# Side-chain substitutions in a minibinder against 7,8-dihydroneopterin aldolase

A site that mixes exposed nonpolar side chains with charged residues and open backbone poses an awkward problem: a binder has to cover the greasy parts without burying polar groups that have no partner. Here that surface was built from the strands, loops and helices of 7,8-dihydroneopterin aldolase, a folate biosynthesis enzyme, from an unclassified member of the Flavobacteriales.

Target sequence: MQLKKYKMALISIEGIKVFAFHGHFPEERTLGGHFIINVWVHTDSEKVVITDEINDTLDYVKIIEIVKREMEKTSKMIESPAKRIVDNILTQDRVKKVKVELEKVSPPVKANFEKISVTLEGEN

Starting binder sequence: SENMTAEELIEAIEELLLKYGNAKYAPMIIEYHRAHGKTEEEFKEAMREFIRSFKKRAKKQGMKEKV

Predicted structure:
Amino acid sequence: MQLKKYKMALISIEGIKVFAFHGHFPEERTLGGHFIINVWVHTDSEKVVITDEINDTLDYVKIIEIVKREMEKTSKMIESPAKRIVDNILTQDRVKKVKVELEKVSPPVKANFEKISVTLEGEN
Amino acid sequence: SENMTAEELIEAIEELLLKYGNAKYAPMIIEYHRAHGKTEEEFKEAMREFIRSFKKRAKKQGMKEKV
Repeated sequence: MQLKKYKMALISIEGIKVFAFHGHFPEERTLGGHFIINVWVHTDSEKVVITDEINDTLDYVKIIEIVKREMEKTSKMIESPAKRIVDNILTQDRVKKVKVELEKVSPPVKANFEKISVTLEGEN
Repeated sequence: SENMTAEELIEAIEELLLKYGNAKYAPMIIEYHRAHGKTEEEFKEAMREFIRSFKKRAKKQGMKEKV
């Protein structure tokens, strides 16, 4: 029986917590807020499951760095950093598909909701 | 700042915001972080993260000191 199947792996990086300055209102961009980013990446695992080498798998440290870097660029609409995160992750080696959920937790002004989120997907 | 009390962190936020002409937001920012944290340590950590992030943003975007 041959060694089986090429496999896409799903790597999940959930609960990335970032304090950042995004929002439509100037107060939001001055006060900042807490955000939670969840990232799901479909990646080619074919080589690493044979070689067991770190250079043959997805670099999740780099993905976390991308998330933090793009969140530092203040935006009025949270779709903007979400799109930048998707686009930059898609350029990484072995990435085939990415889903990013960006949650804005408890805005600086009091409101009648716990969070607002945007979810964007992209693929090569 | 890891050994700072909550009161010391509050004062640091007030001083930082005053420095950049944002003193009027200090009560709101402190209340926001108090409500965000479920424990005193979470409250303190939220304030530390604010201070670090605000300073980095101010430097990167060329904000001018007001006082």

The binder was a helical, 67-residue miniprotein that could not initially be placed on the target with confidence. Each mutant was made from, and compared with, the best design so far, called the template. All structures and effects on binding were computed, and none was tested experimentally.

## 1. F50->Y

This substitution added a hydroxyl to F50 in binder helix 3, whose contacts were unknown. It was predicted to be neutral, and the template stayed. The mutant also lacked a reliable binding mode, so no interaction could be assigned to the tyrosine.

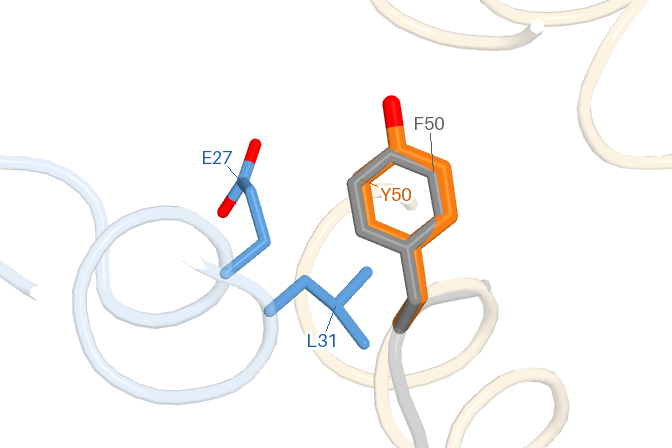
F50->Y near target E27 and L31, with the old binder laid onto the new pose (old side chain gray, new one orange, target residues blue). Only one of the repeated predictions is pictured each time, with dashes for its possible hydrogen bonds; the discussion ignores those that don't recur across predictions.

## 2. S53->D

Binder S53, a small polar residue in helix 3 with no established partner, became a negatively charged aspartate. Predicted affinity fell, so serine was kept. A carboxylate is costly to strip of water, but without a dependable pose that explanation remained a guess.

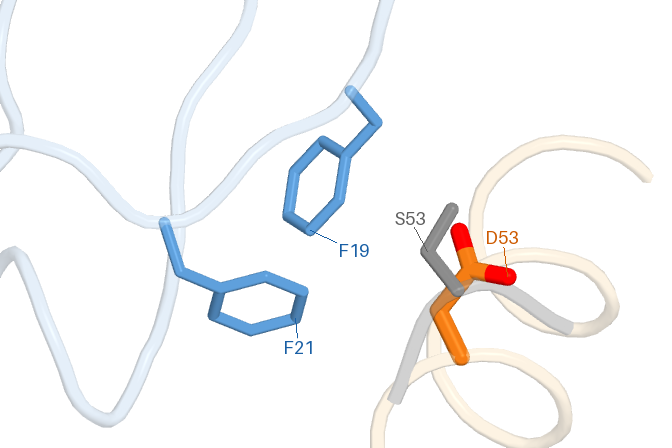
S53->D with target F19 and F21.

## 3. K60->M

Methionine replaced K60 in binder helix 3, removing a charge while preserving a long, flexible side chain. The mutant ranked about level with the template and was not adopted. Neither design had a clear enough placement to reveal contacts.

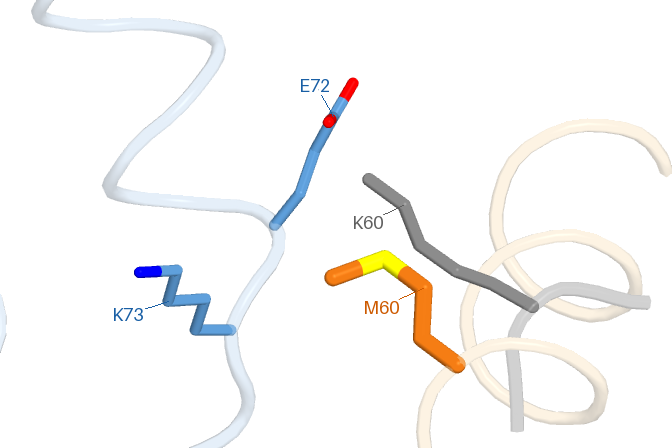
K60->M with target E72 and K73.

## 4. Y25->K

In binder helix 2, the aromatic Y25, whose partners were undefined, gave way to a positively charged lysine. Predicted binding hardly moved, and tyrosine stayed. The docking remained uncertain, so this said little about what the position would need in a well-formed interface.

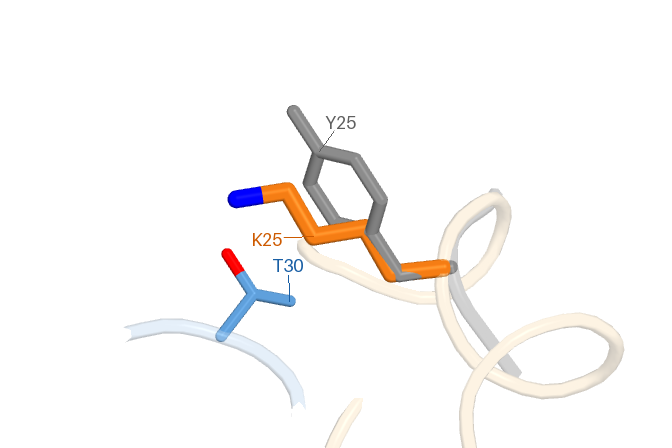
Y25->K near target T30, with the old binder superimposed on the new pose.

## 5. H33->L

Leucine took the place of H33 in binder helix 2, trading a polar ring of unknown contacts for a branched hydrocarbon. The mutant was predicted to bind more weakly and was dropped. Lost hydrogen bonding may have been responsible, though neither model was reliable enough to show it.

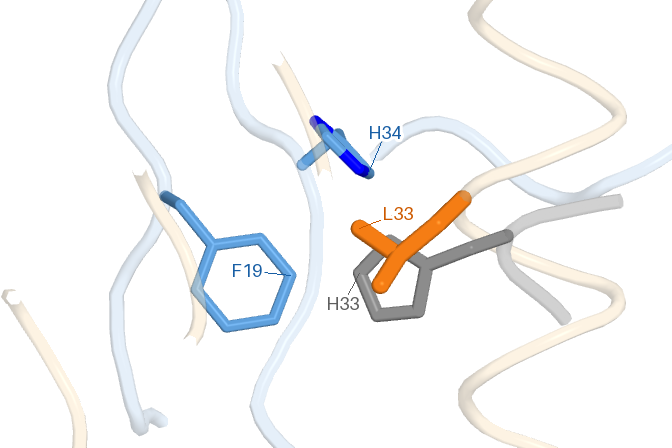
H33->L with target F19 and H34.

## 6. R57->Y

Binder R57 in helix 3, also without assigned contacts, became tyrosine, which is uncharged but can still donate a hydrogen bond. The ranking was essentially unchanged, leaving arginine in the template. No convincing pose emerged to explain the result.

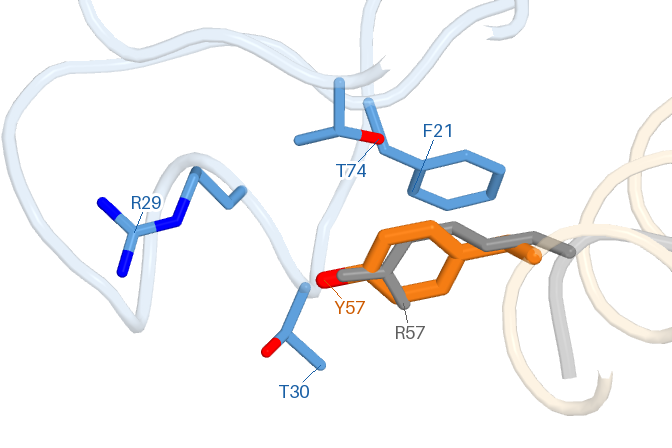
R57->Y with target F21, R29, T30 and T74.

## 7. M28->L

This substitution exchanged M28 in binder helix 2 for a branched hydrophobic residue of similar size. It was predicted to be neutral and was not carried forward. The binder's position was unresolved both before and after.

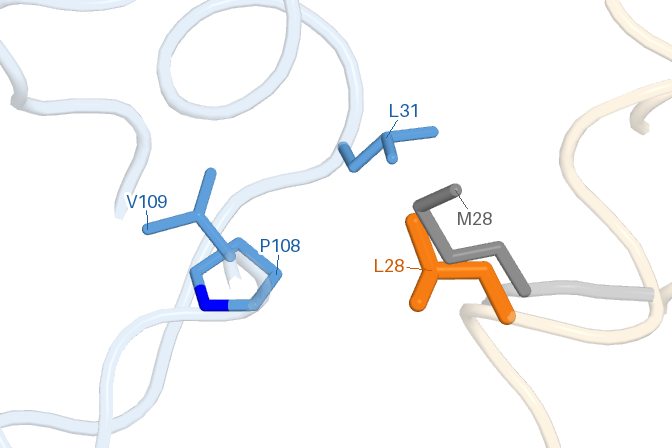
M28->L with target L31, P108 and V109.

## 8. F54->Q

Glutamine put a polar amide where binder helix 3 had the phenyl ring of F54, whose neighbors on the target were unknown. The mutant was predicted to bind about as well as the template, which was retained. Its orientation was still too uncertain to interpret.

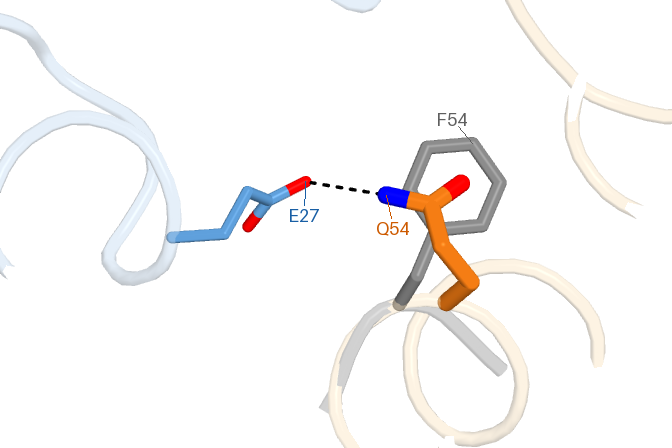
F54->Q near target E27, with the old binder overlaid on the new pose.

## 9. H36->W

Binder H36 in helix 2, which had no defined partners, was enlarged to tryptophan. Predicted affinity rose sharply, and this mutant became the template.

The complex now had a credible pose, with W36 lying against target K17, H34, I36 and V105. These strand residues offer a ring, branched hydrocarbons and the aliphatic stem of a lysine. The broad indole probably covered that patch much better than the smaller, more polar imidazole, giving the binder an anchor.

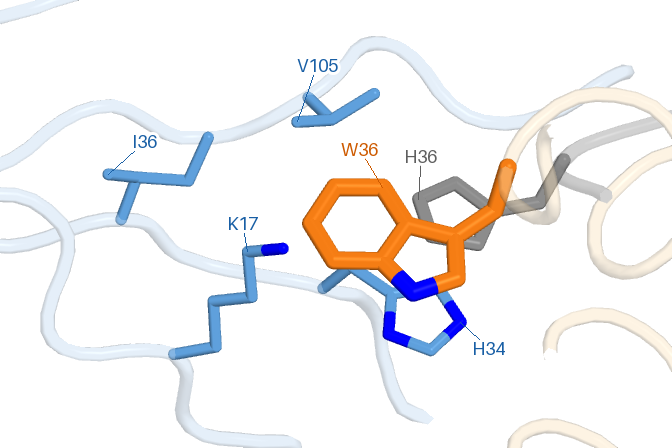
H36->W with target K17, H34, I36 and V105.

## 10. Y25->L, W36->D and S53->Y

Three binder residues changed together. Y25 had rested against target E27 and L31, W36 had covered the strand patch, and S53 had touched target F19 and F21. The combination was predicted to be strongly deleterious and was discarded.

The binder no longer had a dependable pose. Replacing the apparent anchor with a short, charged aspartate was a plausible cause, but its effect could not be separated from removing one tyrosine and adding another.

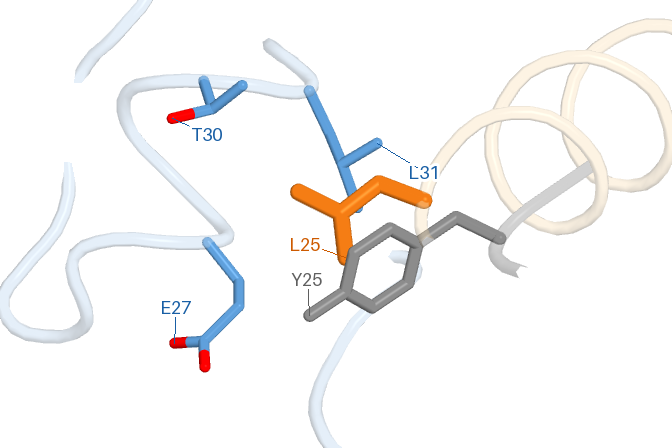
Y25->L with target E27, T30 and L31.

## 11. R57->L

Leucine replaced binder R57, which had packed against target F21 and T74 and hydrogen-bonded to T74 and the R29 backbone. The mutant ranked worse, so the template stood.

L57 kept only the contact with target F21. Elsewhere, binder E49 gained a hydrogen bond to the target F19 backbone, and binder Y32 lost contact with target S106. A pure hydrocarbon probably suited the neighboring phenyl ring while offering nothing to the polar groups around it.

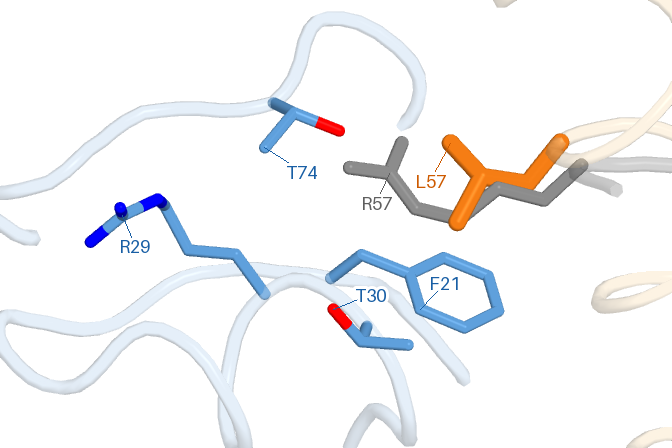
R57->L with target F21, R29, T30 and T74.

## 12. R57->H

The same binder arginine, with its links to target F21, R29 and T74, was changed to histidine. This mutant was predicted to bind more tightly and became the template, now carrying W36 and H57.

H57 preserved both the packing against target F21 and the hydrogen bond to the R29 backbone, though not the T74 contacts. Binder K60 gained a hydrogen bond to the target E72 backbone, while binder F54 lost contact with target T30. The compact imidazole may have supplied packing and polar bonding with less flexibility to give up than arginine.

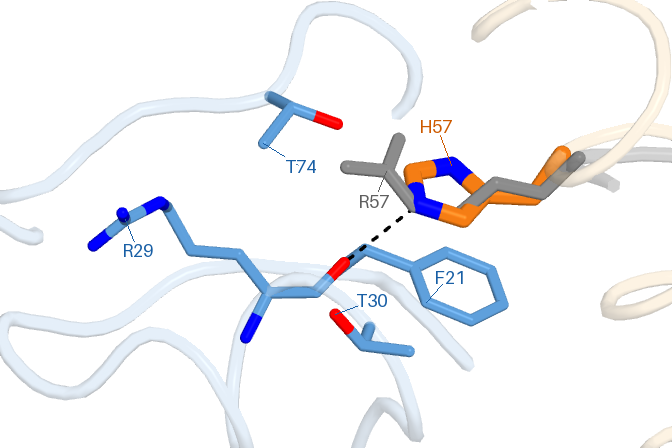
R57->H with target F21, R29, T30 and T74.

## 13. W36->E

Glutamate was substituted for binder W36, which had spanned target K17, H34, I36 and V105. Predicted affinity fell steeply, and the substitution was rejected.

E36 only grazed target H34 and V105 and formed no salt bridge with K17. Binder Y32 lost its hydrogen bond to the target V105 backbone, although binder I29 picked up a contact with target P108. Despite its lysine, the patch appeared to favor nonpolar coverage over an opposite charge.

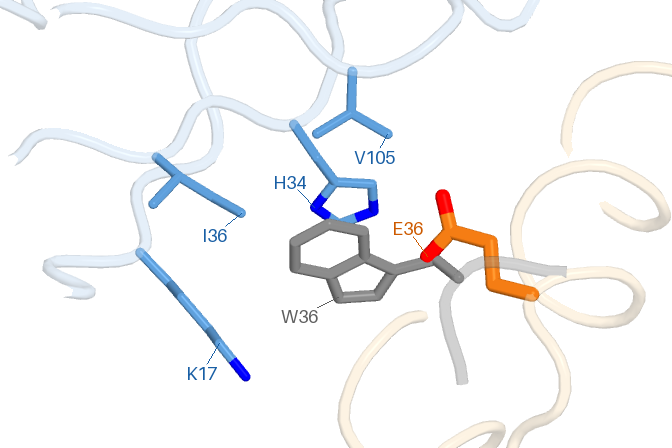
W36->E with target K17, H34, I36 and V105.

## 14. W36->F, F50->H and M63->L

This mutant altered binder W36 on the strand patch, F50 against target F19, and the loop residue M63, which only brushed target T30. Together the substitutions were predicted to be beneficial, and all three joined H57 in the template.

F36 reached the same target residues as tryptophan, H50 stayed against target F19, and L63 made no persistent contact. Binder S53 gained a hydrogen bond to the target F19 backbone, binder H57 gained one to target T74, and binder F54 settled against target F21. Contacts between binder Y25 and target E27, and between binder S53 and target F21, disappeared. Helix 3 may have seated more favorably, but no single substitution could be credited.

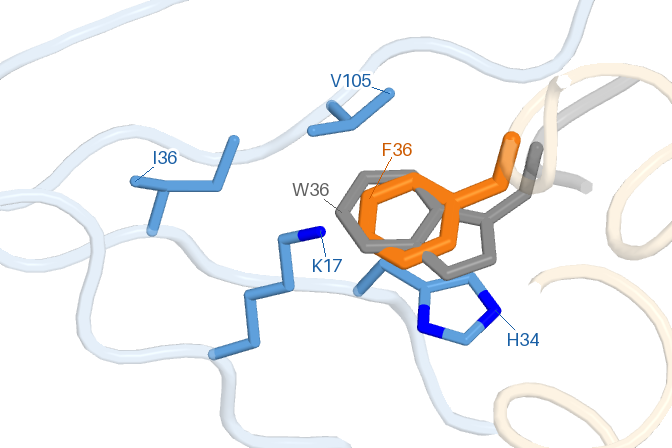
W36->F with target K17, H34, I36 and V105.

## 15. F36->H, F54->W and K60->Y

Before these substitutions, binder F36 covered the strand patch, F54 touched target F21, and K60 formed a salt bridge with target E72. The mutant ranked far worse and was set aside.

It could no longer be placed reliably. A more polar ring on the patch, extra bulk beside target F21 and the loss of a charge pair could each have contributed.

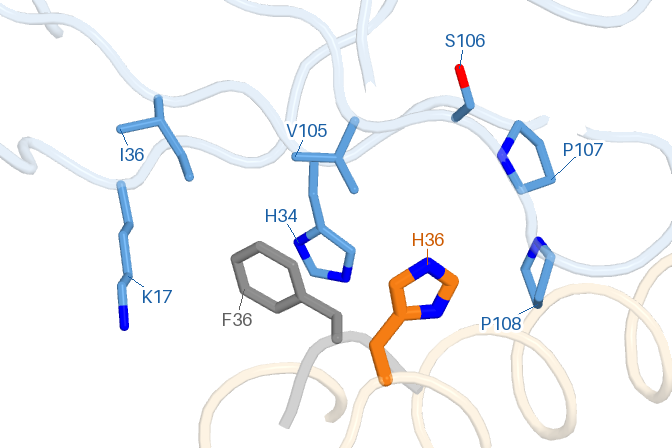
F36->H, with the mutant laid onto the earlier design's pose, near target K17, H34, I36, V105, S106, P107 and P108.

## 16. M28->L

Leucine again replaced binder M28, which in this template leaned on target V109. Predicted affinity was about the same, and methionine remained. L28 made the same contact, suggesting that either medium-sized hydrophobic side chain could serve beside the valine.

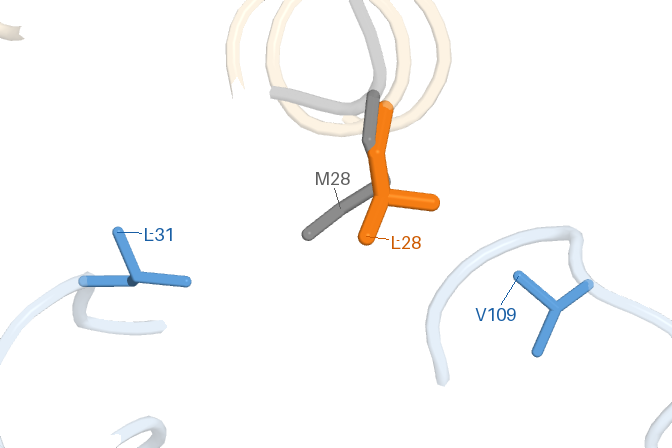
M28->L with target L31 and V109.

## 17. F36->L

Binder F36, in contact with target K17, H34, I36 and V105, became leucine, which is nonpolar but has no ring. The mutant was predicted to bind far more weakly, so phenylalanine stayed.

L36 still met target H34 and V105 but no longer reached K17 or I36. Hydrophobicity alone was apparently insufficient, and spanning the patch probably took the reach and flat face of an aromatic ring.

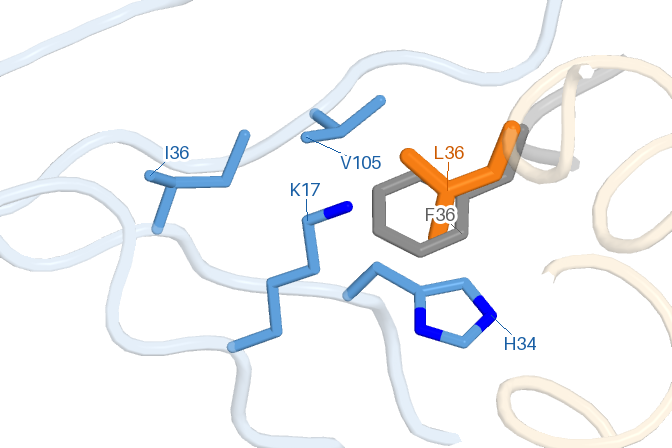
F36->L with target K17, H34, I36 and V105.

## 18. S53->W

Tryptophan replaced binder S53, which had sat against target F19 and hydrogen-bonded to its backbone. The substitution was predicted to be highly deleterious and was not kept.

W53 touched target V18, F19 and E72, but the hydrogen bond was gone. The wider contact probably could not make up for losing a close polar interaction where there was little room for an indole.

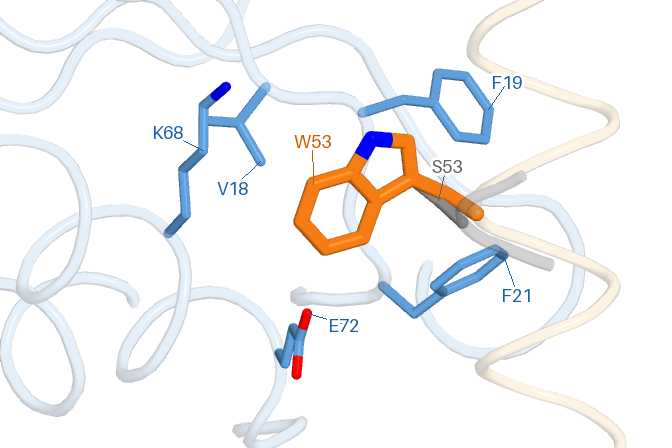
S53->W with target V18, F19, F21, K68 and E72.

## 19. Y25->W

Binder Y25, resting on target L31, was enlarged to tryptophan. The mutant ranked much worse, leaving the template unchanged.

W25 contacted target E27 as well as L31. Binder H50 gained a hydrogen bond to the target L31 backbone, and binder S53 touched target F21. However, binder H57 lost its hydrogen bond to target T74, and binder K60 lost its salt bridge with target E72. The larger ring on helix 2 may have shifted the binder enough to disturb these polar contacts on helix 3.

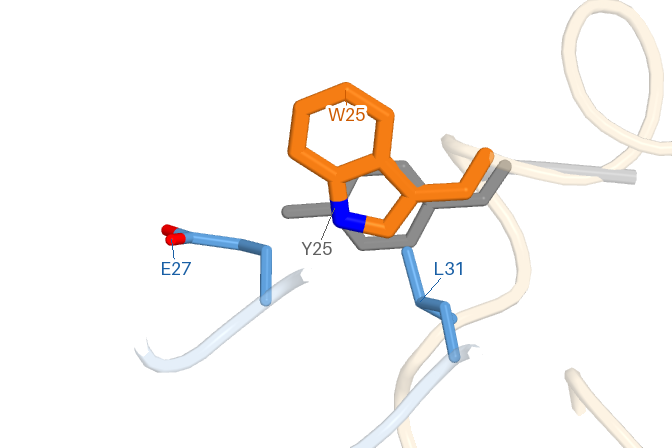
Y25->W with target E27 and L31.

## The best design and what the target favors

Mutant 14 was the best overall and was predicted to bind far better than the start, with a confidently modeled interface. Its net substitutions were H36->F, F50->H, R57->H and M63->L.

Final binder sequence: SENMTAEELIEAIEELLLKYGNAKYAPMIIEYHRAFGKTEEEFKEAMREHIRSFKKHAKKQGLKEKV

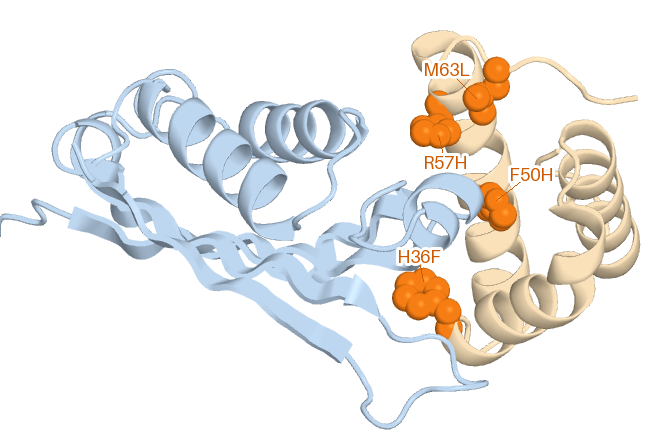
The final complex, with the target pale blue, the binder pale orange and side chains that differ from the start shown as orange spheres.

On binder helix 2, the predictions favored a large hydrophobic aromatic, phenylalanine or tryptophan, at position 36 over target K17, H34, I36 and V105. Beside it, binder Y32 hydrogen-bonded to the backbone of target H34 and V105, although it was never varied. Binder H33 touched target F19 and hydrogen-bonded to target H34, consistent with the penalty for leucine there. Tyrosine suited binder position 25 against target L31, while position 28 accepted methionine or leucine against target V109.

On binder helix 3, the models favored side chains that combined packing with polar bonding: a small serine at 53 for the target F19 backbone, and histidine at 57 for target F21 and T74. Binder H50 and F54 covered target F19 and F21, and binder K56 and K60 paired with target E72, though their separate contributions to this interface were not established.

The predictions argued against an acidic residue or leucine at binder position 36, leucine at 33 or 57, aspartate at 53, and tryptophan at 25 or 53. They rewarded aromatic bulk over the strand patch, but disfavored it where it came at the cost of existing hydrogen bonds or salt bridges.